The target was a DUF2442 domain-containing protein from the Geobacteraceae. The site in question spanned helices, strands and loops, mixing aromatic side chains with acidic ones.

Target sequence: MYWDVISATVTNHLEFSVTFADGLSGRVKLLPTHLHGVFAPLGDPDMFNRLQVSDGFVSWPGNIDLAPDAMYEAIRRDGEWLLD

Starting nanobody: QVQLVESGGGSVQAGGSLRLSCAASGNTFSIRLMGWFRQAPGKEREGVAALHVITRRTYYADSVKGRFTVSLDNAKNTVYLQMNSLKPEDTALYYCAAAKNPALSGLGDEEDYDYWGQGTQVTVSA

The predicted pose of the binder on its target:
């Protein structure tokens, strides 16, 4: 799918850049208010820095993923995705 | 509001199959993730399977991978859980759940889901 992530790189704590299959790129920033539920462990920089791309989406250890379709639409619209 | 109604539960012998249904009604276009949870007597409720409504990706707990399949009939706003090769350990009250958070992917935690059904009982006898 065009919204498949092909690469992602941590740029700062709670922040990473991403490139999609169609060449769209942008940044994602997780605001502290997003760090609840399954996402709570990402507040630890050591955990956040384990960001990886698998099968078209970003993920972290512990089955923590972000939906690539929502990420793509936010970046297409705004150039970035701020998760709150 | 979203209402979720499970059906298809019942009793079956080990090795058998059941198909659960979860019909969603109300403001269903806000839903991004549909999940199935189960709770055995005396245990915490655990995630079993989930399906992302847009990407159609599916996710499974290790204990059910290869045996259970989640699917969506978007025209009926109904998610299914096909359960094959059932074991007595699968005996539980099964809940359908739905989440609005567009970032959520994977099974998620119980607190990530906004809407819950009343549950349907699955009993697997040896």
């Amino acid at each position: 799918m065009y919204w498949d992530v092909i690469s992602a790189t941590v740029t700062n704590h709670l922040e990473f850049s991403v490139t999609f299959a169609d060449g769209l790129s942008g940044r994602v920033k997780l605001l502290p208010t997003h760090l609840h539920g399954v996402f709570a462990p990402l507040g630890d920089p050591d955990m956040f820095n384990r960001l990886q791309v698998s099968d078209g989406f970003v993920s972290w250890p512990g089955n923590i993923d972000l939906a690539p379709d929502a990420m793509y639409e936010a970046i297409r619209r705004d150039g970035e995705w701020l998760l709150d | 509001q979203v209402q979720l109604v499970e059906s298809g539960g019942g009793s079956v012998q080990a090795g058998g199959s059941l198909r659960l249904s979860c019909a969603a009604s109300g403001n269903t276009f806000s839903i991004r993730l549909m999940g199935w949870f189960r709770q055995a007597p005396g245990k915490e409720r655990e995630g079993v399977a989930a399906l992302h409504v847009i990407t159609r990706r599916t996710y499974y707990a290790d204990s059910v991978k290869g045996r259970f399949t989640v699917s969506l009939d978007n025209a009926k706003n109904t998610v299914y859980l096909q359960m094959n090769s059932l074991k007595p350990e699968d005996t539980a009250l099964y809940y359908c759940a739905a989440a609005k958070n567009p970032a959520l992917s994977g099974l998620g935690d119980e607190e990530d889901y906004d809407y819950w059904g009343q549950g349907t009982q699955v009993t697997v006898s040896a």

Every effect on binding described here, like every structure, was computed rather than measured. Residues are numbered sequentially along each chain, not by an antibody scheme. In each round, a script mutated the incumbent, the best binder so far, within its binding loops (CDR1, CDR2 and CDR3).

Round 1 put leucine in place of Pro102 in CDR3, and predicted binding was weaker. Losing proline frees the backbone, but neither the starting nanobody nor this variant could be placed reliably on the target, so no contact explained the result.

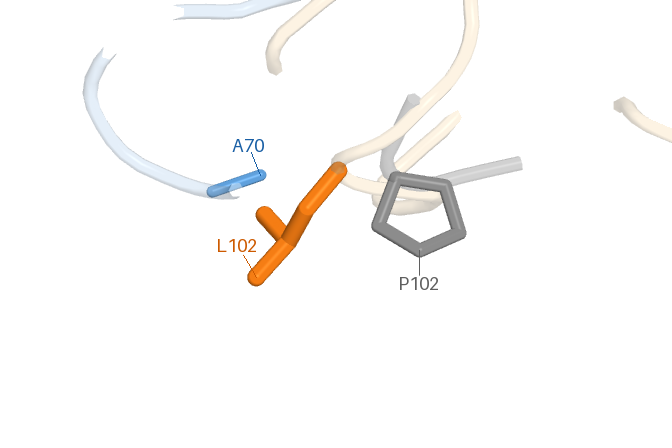
Leucine in place of Pro102, with the old side chain in gray, the new one in orange and the target's Ala70 in blue. Dashes in these pictures mark polar contacts in a single prediction; a bond that most other predictions lack is treated as absent in the text.

Round 2 combined threonine in place of His52, tryptophan in place of Tyr59, and serine in place of both Ala103 and Asp109. Predicted binding weakened. These CDR2 and CDR3 mutations left the binder without a settled position, and their effects could not be separated.

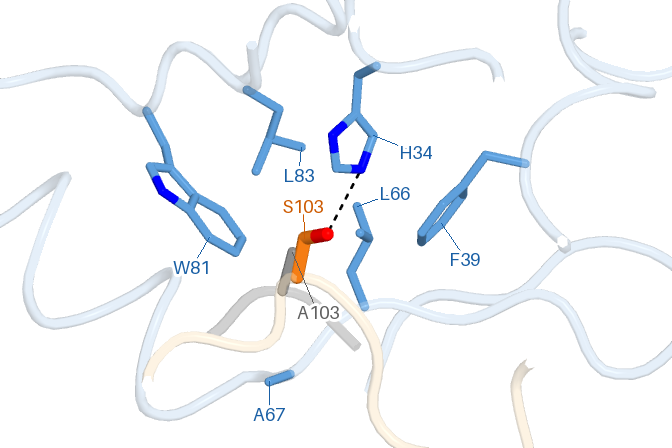
Serine in place of Ala103, with the target's Phe39, Ala67 and Trp81.

Round 3 brought glycine in place of Arg57, valine in place of Ala103, histidine in place of Ser105 and leucine in place of Gly106. The result was weaker predicted binding. Trimming CDR2 while adding bulk to CDR3 produced no dependable interface.

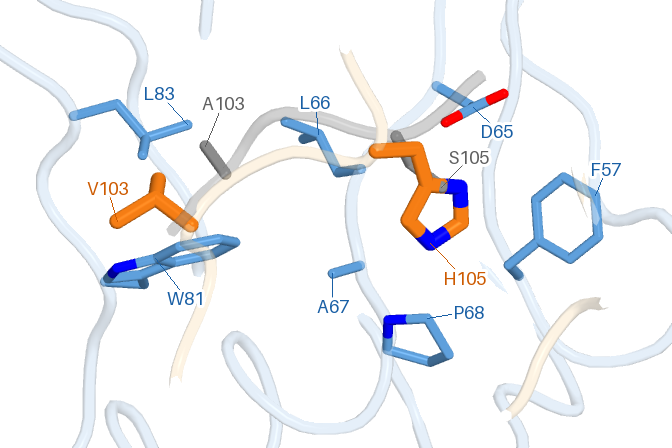
Valine in place of Ala103 and histidine in place of Ser105, with the target's Asp65, Ala67 and Trp81.

In round 4, tyrosine in place of Ile54, isoleucine in place of Thr55, lysine in place of Asn101 and serine in place of Pro102 made predicted binding weaker. With the binder's placement still uncertain, there was no structural explanation. The starting design remained the incumbent.

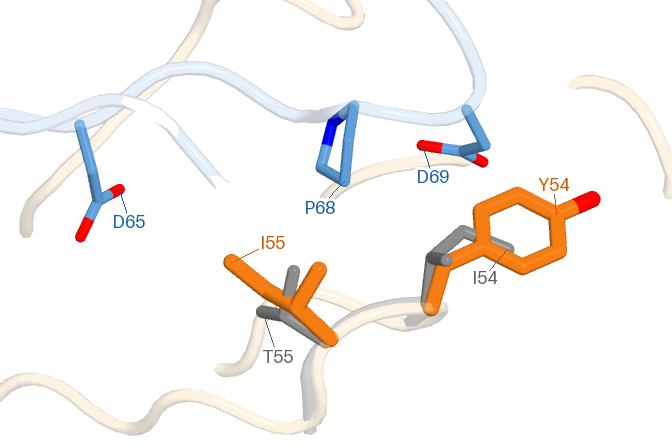
Isoleucine in place of Thr55 and tyrosine in place of Ile54, with the old binder laid onto the new pose beside the target's Asp65, Pro68 and Asp69.

Round 5 paired aspartate in place of Asn101 with asparagine in place of Asp112, and predicted binding became far stronger. The binder now had a defined position. Its Asn112 rested against the target's Gly37 and hydrogen-bonded to the backbone of neighbouring Val38, while its Asp101 only grazed the target's His34 and Phe39. In effect, a negative charge had moved along CDR3 with little change in side-chain shape. Both mutations were carried forward.

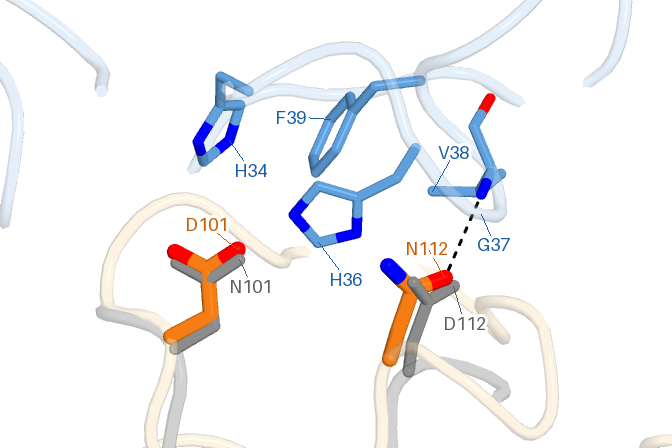
Asparagine in place of Asp112 and aspartate in place of Asn101, with the target's His34, Gly37, Val38 and Phe39.

Round 6 tried leucine in place of Ala103 and alanine in place of Glu111. Predicted binding was far weaker. The binder's Ala103 had made a backbone-to-backbone hydrogen bond with the target's Ala67 and nestled against its Trp81. The binder's Glu111 had touched the target's Gly37 and hydrogen-bonded to its backbone. The variant had no reliable pose, perhaps because leucine crowded a close fit, alanine gave up a hydrogen bond, or both.

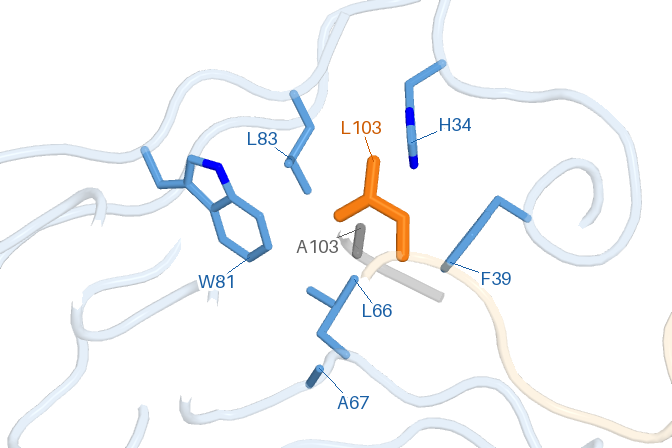
Leucine in place of Ala103, with the target's Phe39, Ala67 and Trp81.

With aspartate in place of Gly108, round 7 gave much weaker predicted binding. This CDR3 glycine had only brushed the target's Val38, yet the defined interface disappeared without it. Glycine allows backbone shapes that other residues resist, which may have mattered more than the contact.

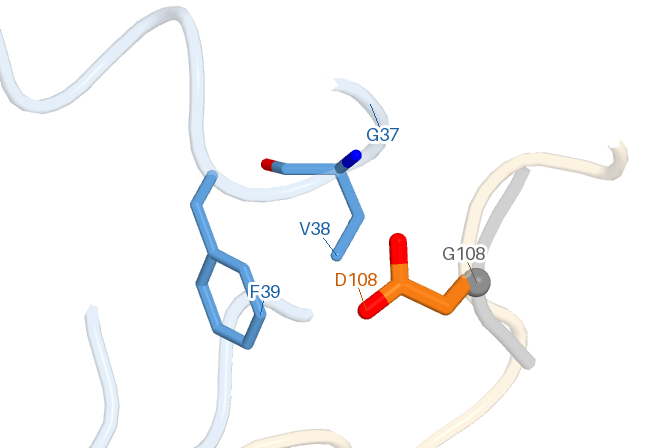
Aspartate in place of Gly108, laid onto the incumbent's pose beside the target's Gly37, Val38 and Phe39.

Round 8 put tyrosine in place of Thr55 in CDR2, and predicted binding weakened sharply. Threonine had fitted against the target's Trp3, Pro68 and Asp69, whereas the variant found no convincing position. The aromatic ring was plausibly too large for that space.

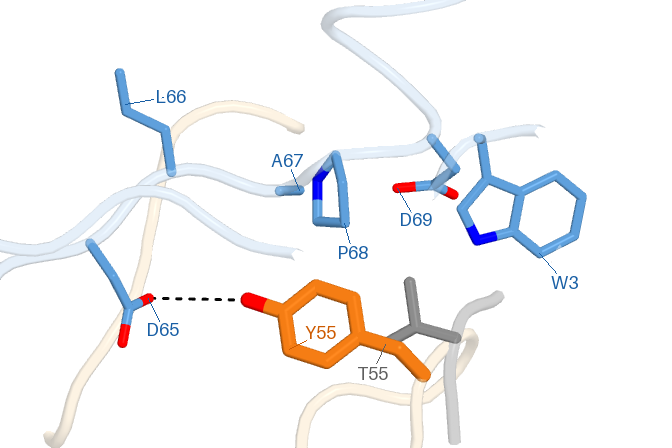
Tyrosine in place of Thr55, with the target's Trp3, Pro68 and Asp69.

Arginine in place of Gly108, in round 9, left predicted binding far weaker. The light touch on the target's Val38 again gave way to an uncertain pose. Since opposite charges had fared alike, the likelier problem was added bulk or lost backbone freedom.

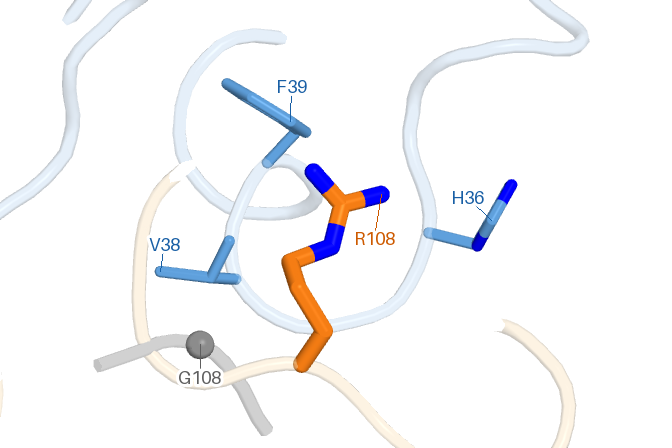
Arginine in place of Gly108, with the target's His36, Val38 and Phe39.

Round 10 combined aspartate in place of Asn112 with isoleucine in place of Tyr113. Predicted binding was much weaker, and the binder lost its defined placement. Asn112 had engaged the target's Gly37 and Val38. Tyr113 had made no consistent contact with the target, so any role it played was probably indirect, such as supporting CDR3.

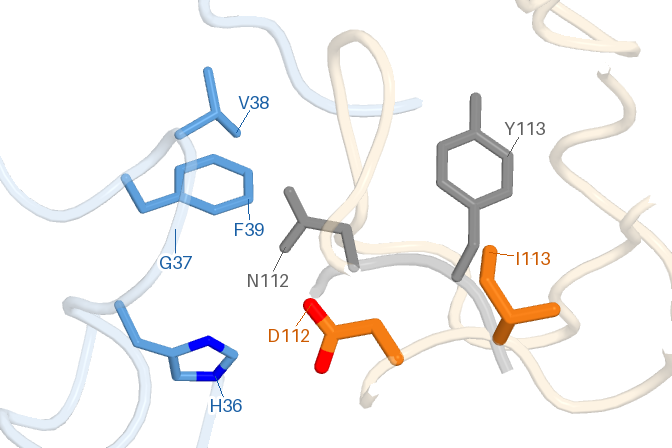
Aspartate in place of Asn112 and isoleucine in place of Tyr113, with the target's Gly37 and Val38.

Round 11 tested aspartate in place of Asn112 alone, and predicted binding was weaker. Aspartate kept the hydrogen bond to the target's Val38 backbone and lay against Gly37 and Val38, while the binder's Ala103 gained contact with the target's Phe39. Those contacts did not explain the decline, though partly burying a charge may have been costly.

This variant also clarified earlier rounds. It differed from the start only by Asp101, so that mutation sufficed for a defined pose. It differed from round 10 only by keeping Tyr113, which implicated the isoleucine in that larger loss.

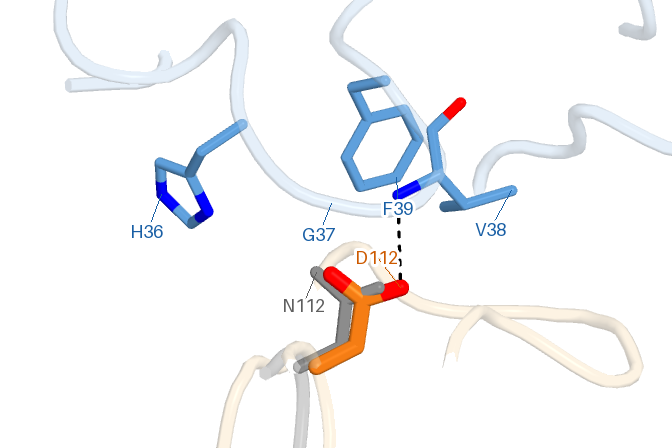
Aspartate in place of Asn112, with the target's Gly37, Val38 and Phe39.

Round 12 introduced arginine in place of Ile54, histidine in place of Leu104, serine in place of Gly106 and aspartate in place of Glu111. Far weaker predicted binding followed. Ile54 had leaned on the target's Trp3 and Asp69, and Leu104 on its Phe39. Gly106 had skimmed the target's Asp65, and Glu111 had bonded to its Gly37 backbone. No trustworthy pose remained. Making hydrophobic contacts more polar may have hurt, but no single mutation could be blamed.

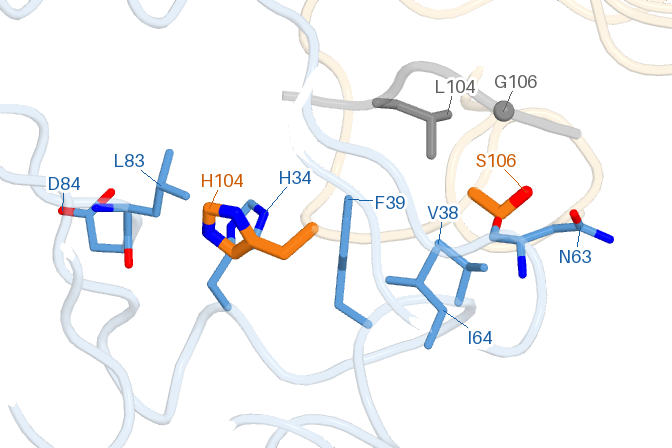
Histidine in place of Leu104 and serine in place of Gly106, laid onto the incumbent's pose beside the target's Val38, Phe39 and Ile64.

In round 13, valine in place of Ala103 and histidine in place of Leu104 made predicted binding much weaker. The old residues had met the target's Ala67, Trp81 and Phe39, but the new ones could not be positioned with confidence. Branched valine might have disturbed the backbone pairing with Ala67, or histidine might have suited Phe39 less well than leucine did.

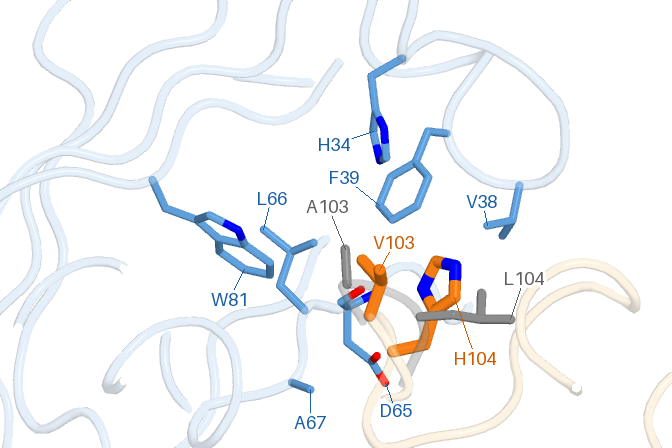
Valine in place of Ala103 and histidine in place of Leu104, with the target's Phe39, Ala67 and Trp81.

Round 14 used aspartate in place of Thr55, which weakened predicted binding. Threonine's packing against the target's Trp3, Pro68 and Asp69 was replaced by a negative charge close to Asp69, making repulsion a likely cause. Together with the tyrosine result, this suggested a preference for a small, uncharged side chain.

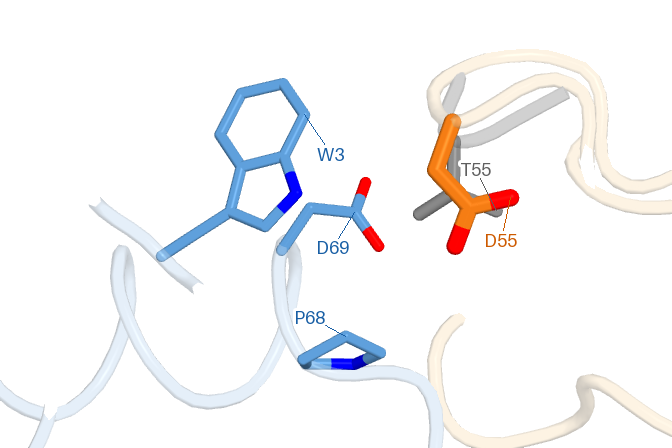
Aspartate in place of Thr55, with the target's Trp3, Pro68 and Asp69.

Round 15 put leucine in place of Asp109 in CDR3, and predicted binding was stronger. Both residues sat against the target's Gly37 and Val38, though leucine gave up a hydrogen bond to the Val38 backbone. A nonpolar neighbour for valine may have been worth more than that bond. Elsewhere, the binder's Ser105 traded contact with the target's Asp65 for a hydrogen bond to its Ala67 backbone. This variant became the incumbent.

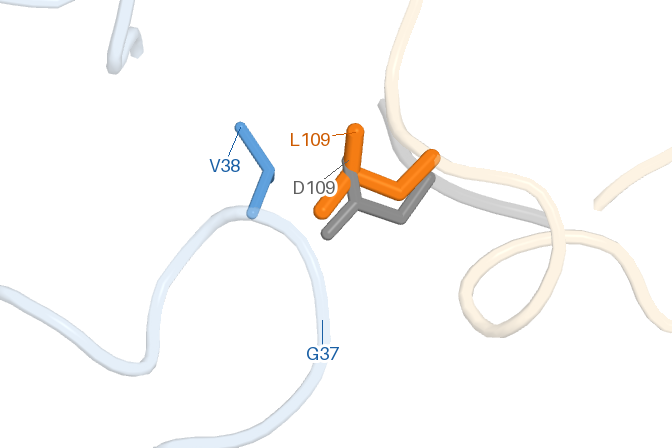
Leucine in place of Asp109, with the target's Gly37 and Val38.

Round 16 brought histidine in place of Arg32 and glutamine in place of Leu33 in CDR1, with phenylalanine in place of Ile54 and tyrosine in place of Arg57 in CDR2. Predicted binding came out far stronger.

Arg32's salt bridge to the target's Asp69 vanished, and neither new CDR1 residue made a lasting contact. Phe54 kept isoleucine's partners, the target's Trp3 and Asp69. Arg57 had hydrogen-bonded to the target's Asp55 backbone and touched its Phe57, whereas Tyr57 lay against both Phe57 and Trp3 and hydrogen-bonded to the latter. The binder's His52 gained a hydrogen bond to the target's Asp69, and Ser105 exchanged its bond to the target's Ala67 for packing against Asp65 and Leu66.

Aromatic rings gathering around Trp3 offered a plausible explanation, although this round isolated no mutation. All four were kept.

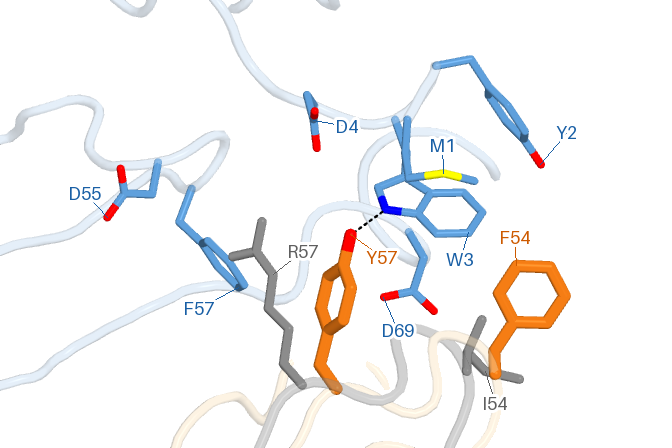
Tyrosine in place of Arg57 and phenylalanine in place of Ile54, with the target's Trp3, Asp55, Phe57 and Asp69.

Round 17 tried tyrosine in place of His32, proline in place of Phe54, arginine in place of Tyr57 and aspartate in place of Leu109. Predicted binding was much weaker. Binder positions 54 and 57 both lost the target's Trp3: proline only grazed its Asp69, and arginine retained just its Phe57. Position 32 still made no steady contact, while Asp109 kept its packing and recovered the hydrogen bond to the target's Val38. The losses at Trp3 probably mattered, as may the reversal of round 15.

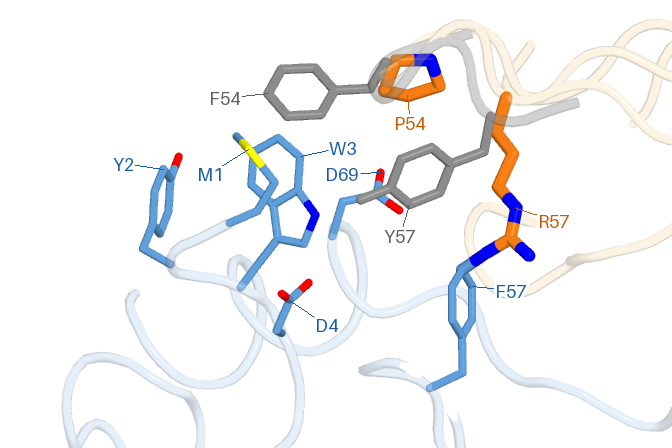
Arginine in place of Tyr57 and proline in place of Phe54, with the target's Trp3, Phe57 and Asp69.

Asparagine in place of Tyr57, in round 18, weakened predicted binding greatly. Tyrosine had reached the target's Trp3 and Phe57, but the shorter amide held on to nothing consistently. The binder's His52 also lost its hydrogen bond to the target's Asp69, and Phe54 came away from Trp3 and Asp69. A new contact between the binder's Ala103 and the target's Leu83 did not compensate. Tyrosine appeared to anchor much of CDR2.

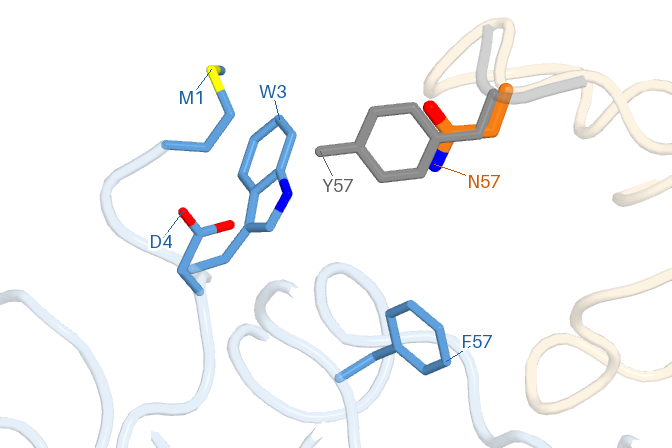
Asparagine in place of Tyr57, with the target's Trp3 and Phe57.

Round 19 paired tyrosine in place of His52 with isoleucine in place of Leu109, giving far weaker predicted binding. His52 had hydrogen-bonded to the target's Asp69, and Leu109 had covered its Gly37 and Val38, but the variant had no clear pose. The larger ring may have crowded Asp69, or isoleucine's branching may have strained CDR3.

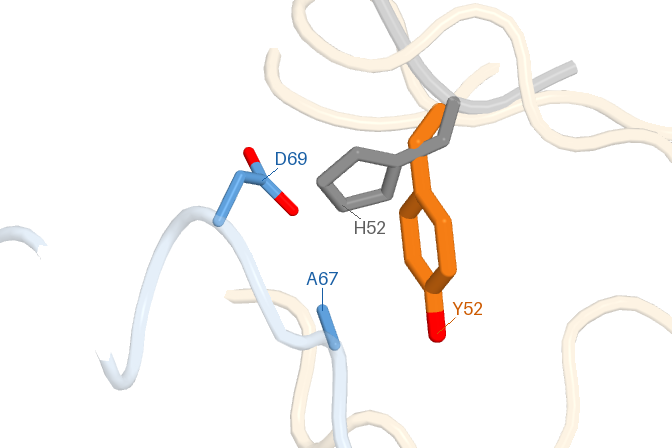
Tyrosine in place of His52, laid onto the incumbent's pose beside the target's Ala67 and Asp69.

The best design overall came from round 16, with a confidently modelled interface and far stronger predicted binding than the start. Its new residues were His32, Gln33, Phe54, Tyr57, Asp101, Leu109 and Asn112.

Final sequence: QVQLVESGGGSVQAGGSLRLSCAASGNTFSIHQMGWFRQAPGKEREGVAALHVFTRYTYYADSVKGRFTVSLDNAKNTVYLQMNSLKPEDTALYYCAAAKDPALSGLGLEENYDYWGQGTQVTVSA

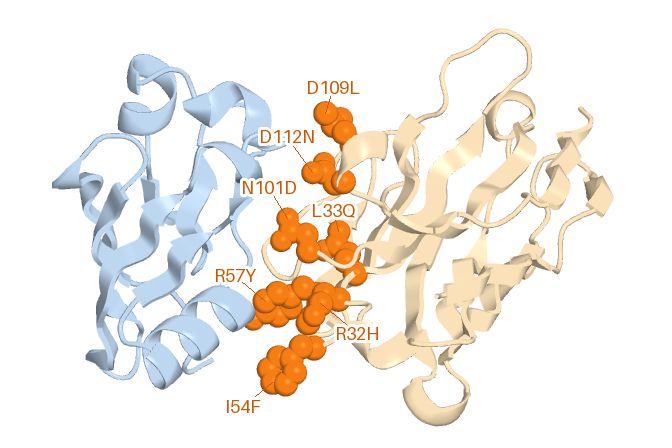
The whole final complex, with the target in pale blue, the binder in pale orange and the side chains that differ from the start as orange spheres.

The predictions favored a binder that gripped this target with CDR2 and CDR3. In CDR2, that meant aromatic residues at 54 and 57 against the target's Trp3, with the clearest evidence for Tyr57. Beside the target's Asp69, they favored a small, neutral Thr55 and a hydrogen-bonding His52.

In CDR3, the favored design had Asp101 hydrogen-bonded to the target's His34, compact Ala103 paired with its Ala67 backbone, and Ser105 lying along its Asp65 to Ala67. The target's loop at Gly37 and Val38 was best met by nonpolar Leu109 and neutral, hydrogen-bonding Asn112, with Glu111 alongside.

On the binder, the predictions argued against a large ring or negative charge at 55, a short amide at 57, aspartate at 109 or 112, either charge at Gly108, and isoleucine at 113. Larger residues at 103 and histidine at 104 also fared poorly, though they were only ever tried alongside other mutations.